# Edits to a minibinder against an Alteromonadales tetratricopeptide repeat protein

The target is a tetratricopeptide repeat protein from Alteromonadales.

Target sequence: MEEKIDILFYLFGTCMVFWLVRTAFALKKLLFPRVNERFIKRINDWDSKAEYNSILENVDSFIKMFPGESDFVWAKARALYKVGEHDKALELFEALSKSEPSWKESADSYINSIKEQRDA

Starting binder sequence: DDEEEEDEEIEEEEKEIKKVAKLFFEVYFKLFKKALNGKDPEKIIKAFEKAEKIEKKLADVAEDDDVEGLDEIVKMLENLLDELDED

Co-folded model of the target and the binder:
Amino acid sequence: MEEKIDILFYLFGTCMVFWLVRTAFALKKLLFPRVNERFIKRINDWDSKAEYNSILENVDSFIKMFPGESDFVWAKARALYKVGEHDKALELFEALSKSEPSWKESADSYINSIKEQRDA
Amino acid sequence: DDEEEEDEEIEEEEKEIKKVAKLFFEVYFKLFKKALNGKDPEKIIKAFEKAEKIEKKLADVAEDDDVEGLDEIVKMLENLLDELDED
Repeated sequence: MEEKIDILFYLFGTCMVFWLVRTAFALKKLLFPRVNERFIKRINDWDSKAEYNSILENVDSFIKMFPGESDFVWAKARALYKVGEHDKALELFEALSKSEPSWKESADSYINSIKEQRDA
Repeated sequence: DDEEEEDEEIEEEEKEIKKVAKLFFEVYFKLFKKALNGKDPEKIIKAFEKAEKIEKKLADVAEDDDVEGLDEIVKMLENLLDELDED
């Protein structure tokens, strides 16, 4: 009798876990796109105001949360270029040019600009 | 102007989603506590069935990305919490 009660409680707990997981996935599906959009808007606002240090202070955490969002890597590369960290910016622009067709033309433009500045 | 209003809308939608999350976990916590006490198993099973219906509605809202549907889900969860507080 005590063993049957333990089994019933264990089965109920398992069902609760499944419900928690399903609920969490649905909530994540609603929440994460909105957080991603808010972070993109925040990055764009800082860039428009030339607040590049604010970008550099925050963008790594945005990349960690949304590693598939290339807008953050682009914003980081551009901010590094603007603050004079050309070696670090070059590394990111070259990675973007290689891996992201949508960014290739823009990234190559910055790569060429950095190399021209070094040759002068 | 329009971008500032859009930012406020996104933050309000996030707040509503987090409110729904809190209410769901309160329901699950109270169901767990009632199951540990072992009183009135038919009432617990009916509450469990209501919670399942609400979760399925949340899944539909999430599939359609219909955050306005969360208002009804909040009301359903609050009603279920009130029922769970009745002894």

All structures and binding outcomes described here are computed, not measured.

## Trial 1: L58H

L58H replaces a leucine in binder helix 2 that rests against target A26 and L27. As a result, predicted affinity falls sharply, and the starting design is retained. The variant has no reliable modelled placement on the target. A polar imidazole probably suits this aliphatic patch poorly.

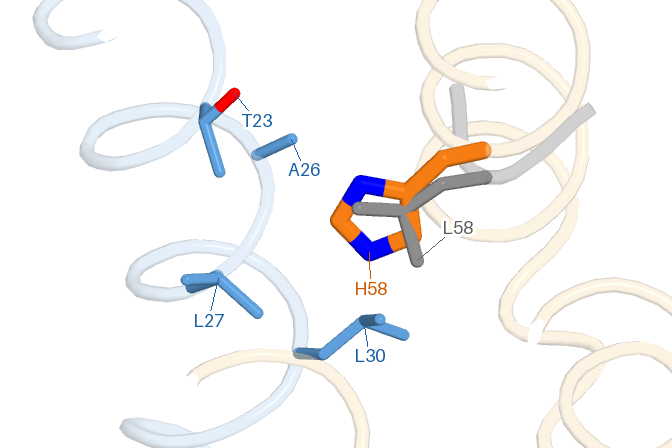
L58H beside target T23, A26, L27 and L30, with the old side chain gray, the new one orange and target residues blue. Each close-up shows one of several predicted models, with close polar atoms joined by dashes; the discussion ignores those that don't recur across predictions.

## Trial 2: E14K

E14K reverses the charge of a helix 1 glutamate that contacts target L31 and R34 and forms a salt bridge with R38. According to the prediction, the variant binds far worse than the starting design. The lysine still touches target L31 but brings positive charge close to R38. Repulsion is the likely cause, even though binder E11 now pairs with that arginine.

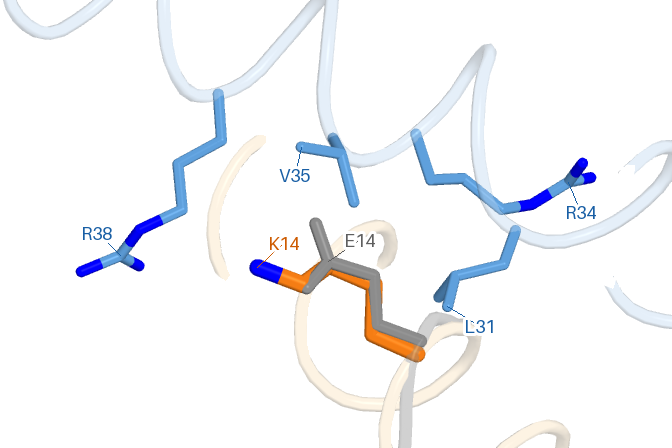
E14K with target L31, R34, V35 and R38.

## Trial 3: E14R/A35G/F48L/E63W

Before these edits, binder E14 and E63 form salt bridges with target R38 and K29, respectively. Binder A35 touches target F12, and binder F48 covers target F12, C15, M16 and W19. What the combination does to predicted binding is weaken it greatly, so it is dropped.

The new arginine lies near the like-charged target R38, the glycine and tryptophan make only marginal contact, and the leucine covers less surface. Repulsion plausibly contributes, as with E14K, but this trial does not separate the effects.

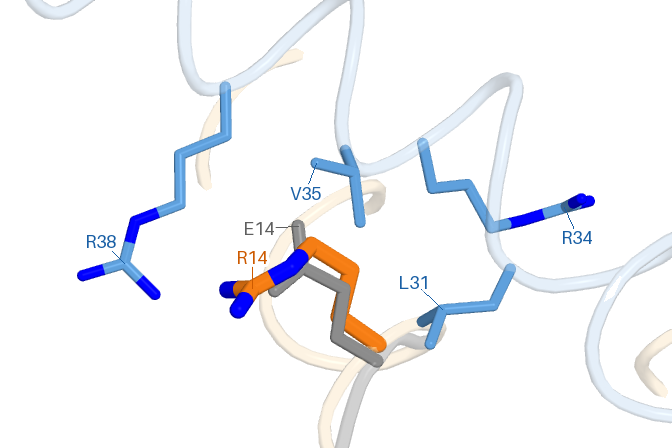
E14R with target L31, R34, V35 and R38.

## Trial 4: F48L

F48L alone shrinks the helix 2 residue spanning target F12, C15, M16 and W19. In terms of predicted binding, it leaves the binder roughly on par with the starting design, which is kept. The leucine holds target F12 and W19 while losing C15 and M16. The remaining hydrophobic contact appears sufficient, suggesting that the loss in trial 3 involves the other edits.

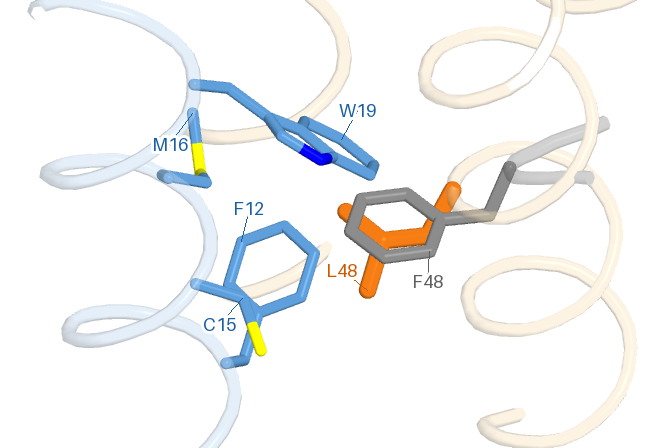
F48L against target F12, C15, M16 and W19.

## Trial 5: F24M

F24M replaces a helix 1 phenylalanine lying against target T23. The edit is predicted to be favorable for binding, and this variant becomes the best design so far. The methionine reaches target W19 as well as T23, and binder I17 gains contact with target R34. A flexible hydrophobic chain may fit beside the tryptophan more readily than a rigid ring.

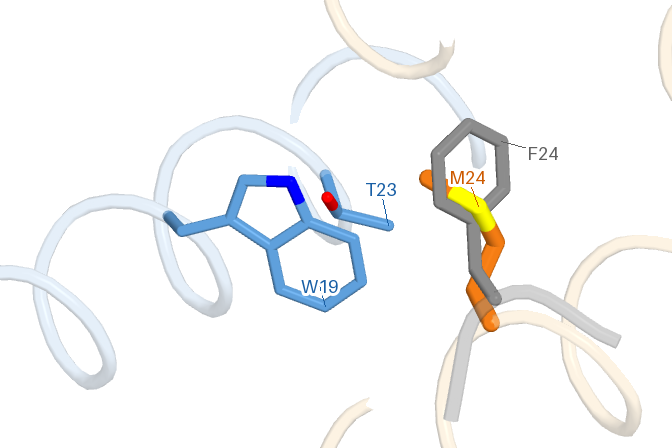
F24M beside target W19 and T23.

## Trial 6: A62L

A62L enlarges a helix 2 alanine nestled among target A26, K29 and L30. As a result, computed affinity drops far below that of the F24M design, and the alanine stays. No dependable bound structure emerges. The helices probably approach too closely here to accommodate leucine.

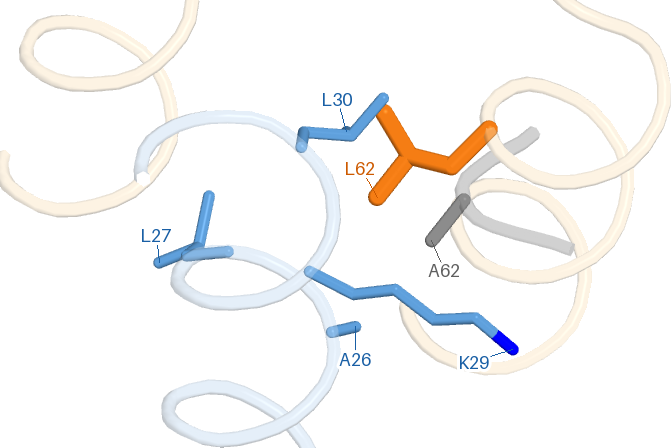
A62L, with the variant overlaid on the earlier design's pose, near target A26, L27, K29 and L30.

## Trial 7: E63D

E63D shortens the helix 2 side chain that pairs with target K29. According to the prediction, the variant binds about as well as the best design so far, and it is not adopted. Aspartate preserves the salt bridge, presumably because the flexible lysine can reach either acid.

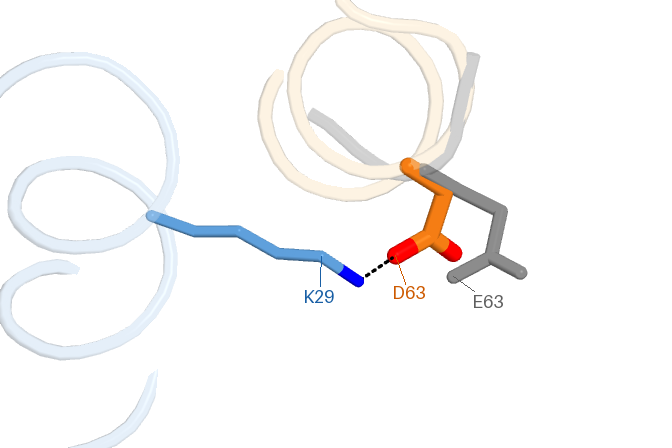
E63D beside target K29.

## Trial 8: I17V/M24A/L36Y/E55D

In helix 1, binder I17 touches target L30, L31 and R34, binder M24 touches target W19 and T23, and binder L36 touches target F9. In helix 2, E55 contacts target W19 and pairs with R22. The predicted effect of editing all four is much weaker binding, and the F24M design stands.

The valine loses target R34, and the alanine loses W19 and only grazes T23. The tyrosine retains target F9, while the aspartate keeps the salt bridge and adds a hydrogen bond to T23. Reduced packing by the shorter side chains may outweigh the contacts gained, although no edit is isolated.

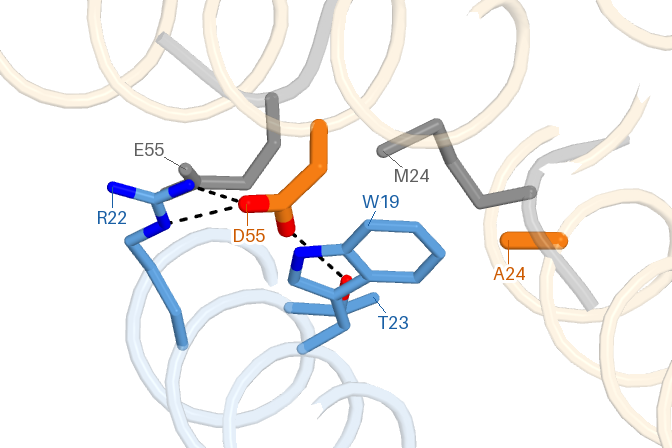
E55D and M24A with target W19, R22 and T23.

## Trial 9: A59E

A59E adds a charge at a helix 2 position that only brushes target A26. The edit is predicted to be roughly neutral for binding and is not carried forward. The glutamate makes glancing contact with target R22 and A26 without forming a salt bridge, suggesting that the position is peripheral.

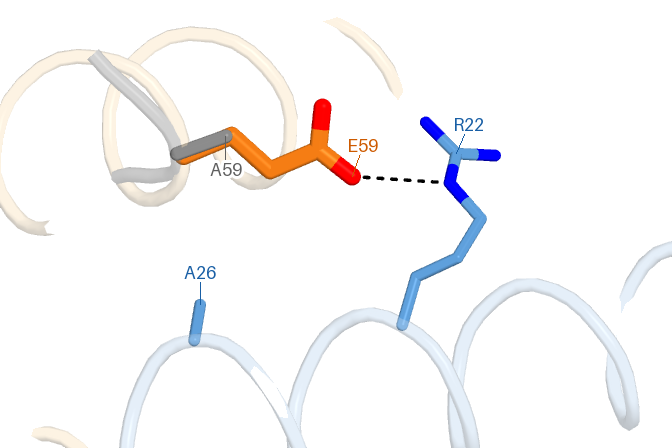
A59E near target R22 and A26.

## Trial 10: E13R/A21M/V27L/L70F

In helix 1, binder E13 forms a salt bridge with target R34, binder A21 rests on target L27, and binder V27 skims target W19. L70, in binder helix 3, lightly touches target L30. As a result of the four edits, expected affinity decreases steeply, and none is kept.

The complex cannot be modelled with confidence. Placing arginine opposite target R34 is a plausible cause, though the larger hydrophobic residues could also interfere.

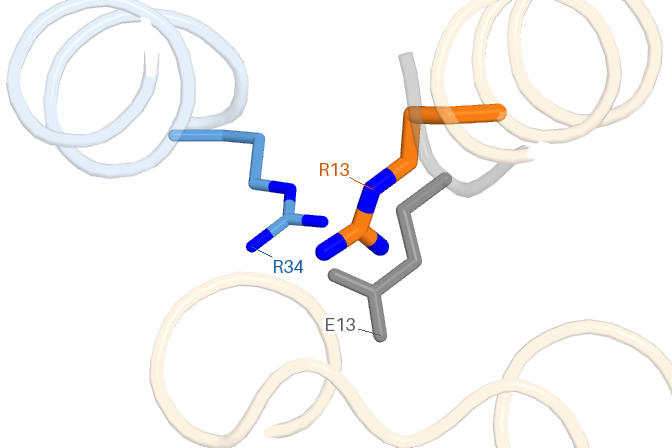
E13R beside target R34.

## Trial 11: E14D/A51L/E55D/A62T

These edits shorten binder E14 and E55, which pair with target R38 and R22. They also enlarge two helix 2 alanines: A51 lies against target W19 with a backbone hydrogen bond, and A62 sits among target A26, K29 and L30. According to the prediction, the variant binds far worse than the best design so far and is discarded.

Its placement is too uncertain to assign contacts. Crowding at position 62 would be consistent with A62L, but the other edits may contribute.

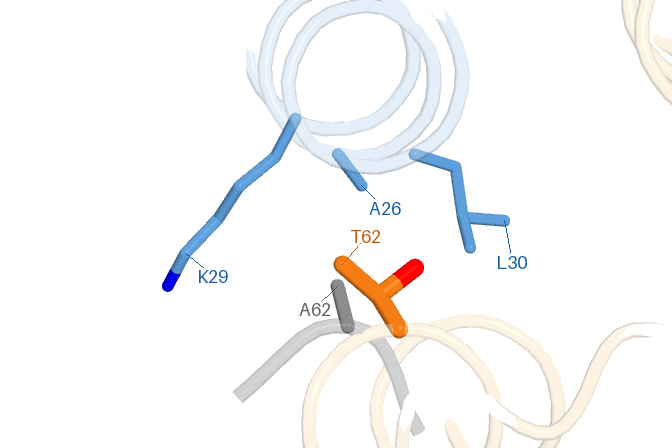
A62T among target A26, K29 and L30.

## Trial 12: E13R

E13R alone reverses the helix 1 charge paired with target R34. In terms of modelled binding, it makes the binder far inferior to the F24M design, and no convincing bound arrangement is found. Exchanging attraction for repulsion probably explains the loss. This edit could account for trial 10 by itself, leaving the effects of its companions there unknown.

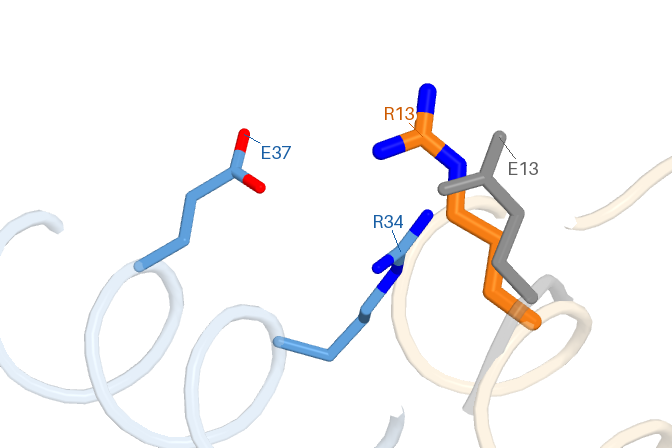
E13R with target R34 and E37.

## Trial 13: A51R/E55A/L58F/A62E

All four edits lie in binder helix 2. A51 and E55 contact target W19, with the glutamate also bridging to target R22. Binder L58 touches target A26 and L27, and binder A62 touches target A26, K29 and L30. The set is predicted to be strongly unfavorable for binding and is dropped.

The arginine retains target W19 and the phenylalanine adds L30, but the new alanine has no stable contact and the new glutamate loses L30. Binder D7, V20 and M24 also lose their respective contacts with target K41, L27 and W19. Larger residues at close-fitting positions may shift the whole interface.

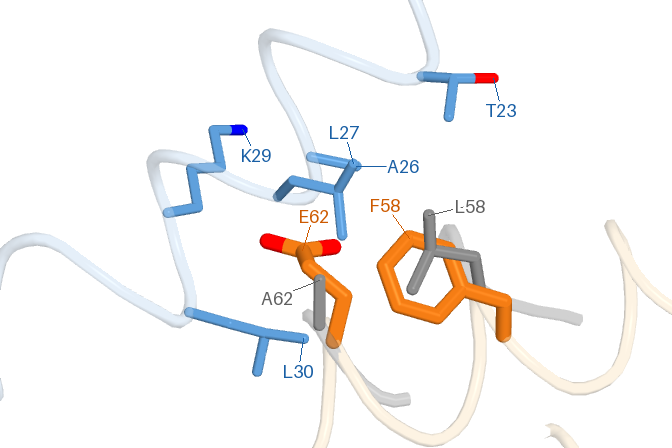
L58F and A62E with target T23, A26, L27, K29 and L30.

## Trial 14: I10L/E13D/E14I/E55L

Before these edits, binder I10 touches target E37 and K41, while binder E13, E14 and E55 form salt bridges with target R34, R38 and R22, respectively. As a result of the combination, predicted affinity increases, and the variant becomes the best design so far.

Binder L10 lies along target R34, E37 and R38, and binder D13 preserves its salt bridge. Binder I14 contacts target L31, R34 and R38, while binder E11 takes over the pairing with R38. Binder L55 covers target W19, R22 and T23. Hydrophobic side chains probably suit the nonpolar stems of these arginines when nearby acids can satisfy their charged ends. The gain cannot be assigned to any single edit.

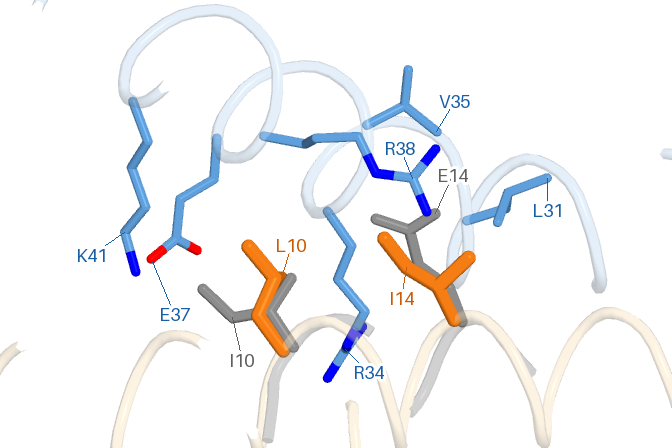
E14I and I10L with target L31, R34, V35, E37, R38 and K41.

## Trial 15: E11F/A21L/F48W/A62S

In helix 1, binder E11 pairs with target R38, and binder A21 touches target L27. In helix 2, F48 covers target F12, C15, M16 and W19, and binder A62 meets target A26, K29 and L30. According to the prediction, the edited binder is far weaker than the trial 14 design, which is retained.

The phenylalanine makes no lasting contact, and binder I14 loses target R34 and R38. The leucine and tryptophan keep their predecessors' partners. The serine hydrogen-bonds to the backbone of target A26 but loses K29 and L30. The changes at positions 11 and 62 are therefore the likelier causes, though neither is tested alone.

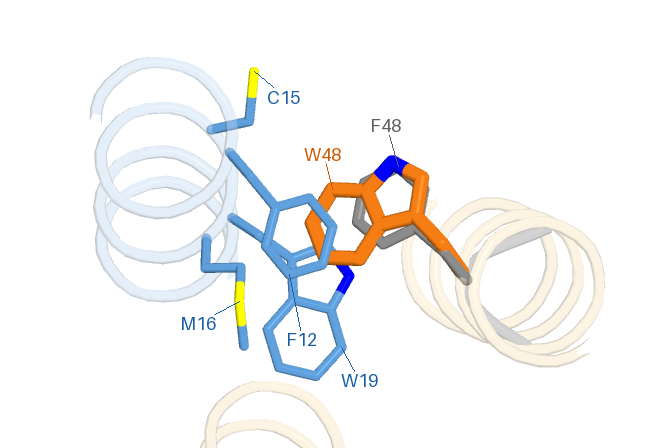
F48W, with the old binder overlaid on the new pose, against target F12, C15, M16 and W19.

## Trial 16: L10K/I14F/V27Y/L55V

Binder L10 and I14 together cover target L31, R34, E37 and R38. Binder V27 grazes target W19, and binder L55 contacts target W19, R22 and T23. What these edits do to computed binding is weaken it severely, so none is adopted.

The lysine pairs with target E37 but approaches the positive K41. The phenylalanine adds target V35, the tyrosine has no persistent partner, and the valine loses T23. Elsewhere, binder F48 and V61 lose target M16 and L30, respectively, while other contacts form. Repulsion and rearranged packing may both contribute, but the contacts give no clear explanation.

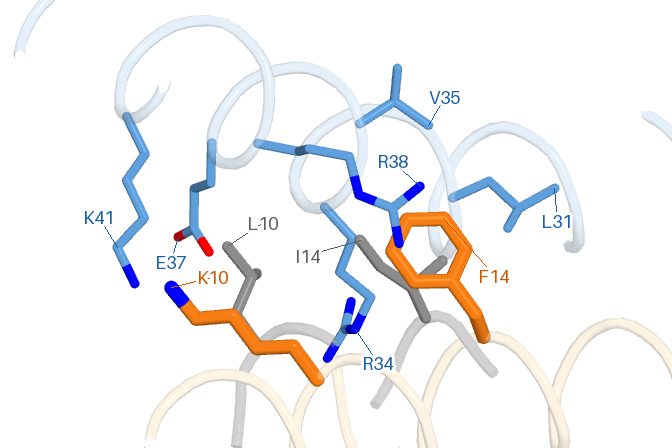
I14F and L10K with target L31, R34, V35, E37, R38 and K41.

## Trial 17: L10D/I14M/Y28K/D65Y

Binder L10 and I14 both lie against target R34 and R38. Binder Y28, further along helix 1, covers target M16, W19 and L20, and the binder loop residue D65 pairs with target R34. In terms of predicted binding, the edits make the binder far inferior to the best design so far, and they are discarded.

No trustworthy complex is obtained. Likely liabilities include a lysine facing a hydrophobic patch and the removal of an acid beside target R34, though their separate effects are unknown.

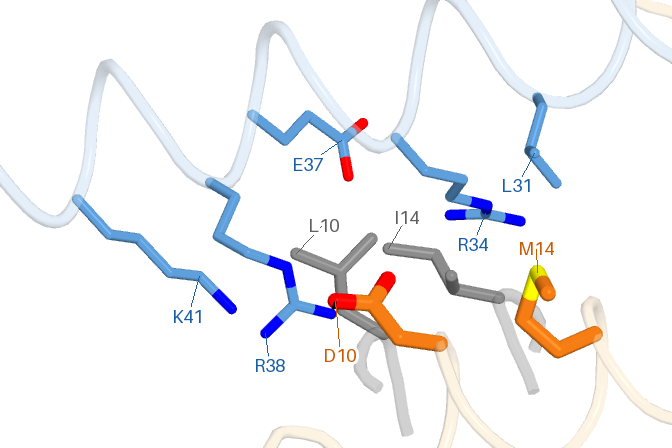
L10D and I14M with target L31, R34, E37, R38 and K41.

## The best design and what the predictions favor

The best design overall comes from trial 14 and carries I10L/E13D/E14I/F24M/E55L. It is predicted to bind better than the starting design, and its interface is modelled with confidence.

Final binder sequence: DDEEEEDEELEEDIKEIKKVAKLMFEVYFKLFKKALNGKDPEKIIKAFEKAEKILKKLADVAEDDDVEGLDEIVKMLENLLDELDED

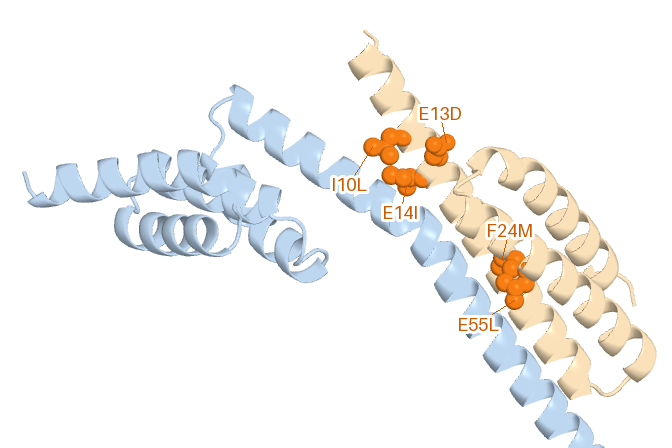
The final complex, with the target pale blue, the binder pale orange and side chains that differ from the start as orange spheres.

The predictions favor a hydrophobic face on binder helices 1 and 2, running along the target from F9 to L31. Binder M24, Y28, F48, A51 and L55 surround target W19, while binder I17, A21, L58, V61 and A62 cover the stretch from target A26 to L31. Methionine is preferred to phenylalanine at position 24, and position 48 tolerates leucine.

Around the target's basic residues, the predictions favor aliphatic packing flanked by acids. Binder L10, I14 and L55 supply the packing, although their benefit is seen only as a group with D13. The binder's acids supply salt bridges: D7 to target K41, E11 to R38, D13 and D65 to R34, E52 to R22, and E63 to K29. Either acid serves at position 63.

The clearest changes to avoid are positive charge at binder position 13 or 14, histidine at 58 and leucine at 62. Every variant that replaces A62 fares far worse in the predictions, so alanine is the favored choice there.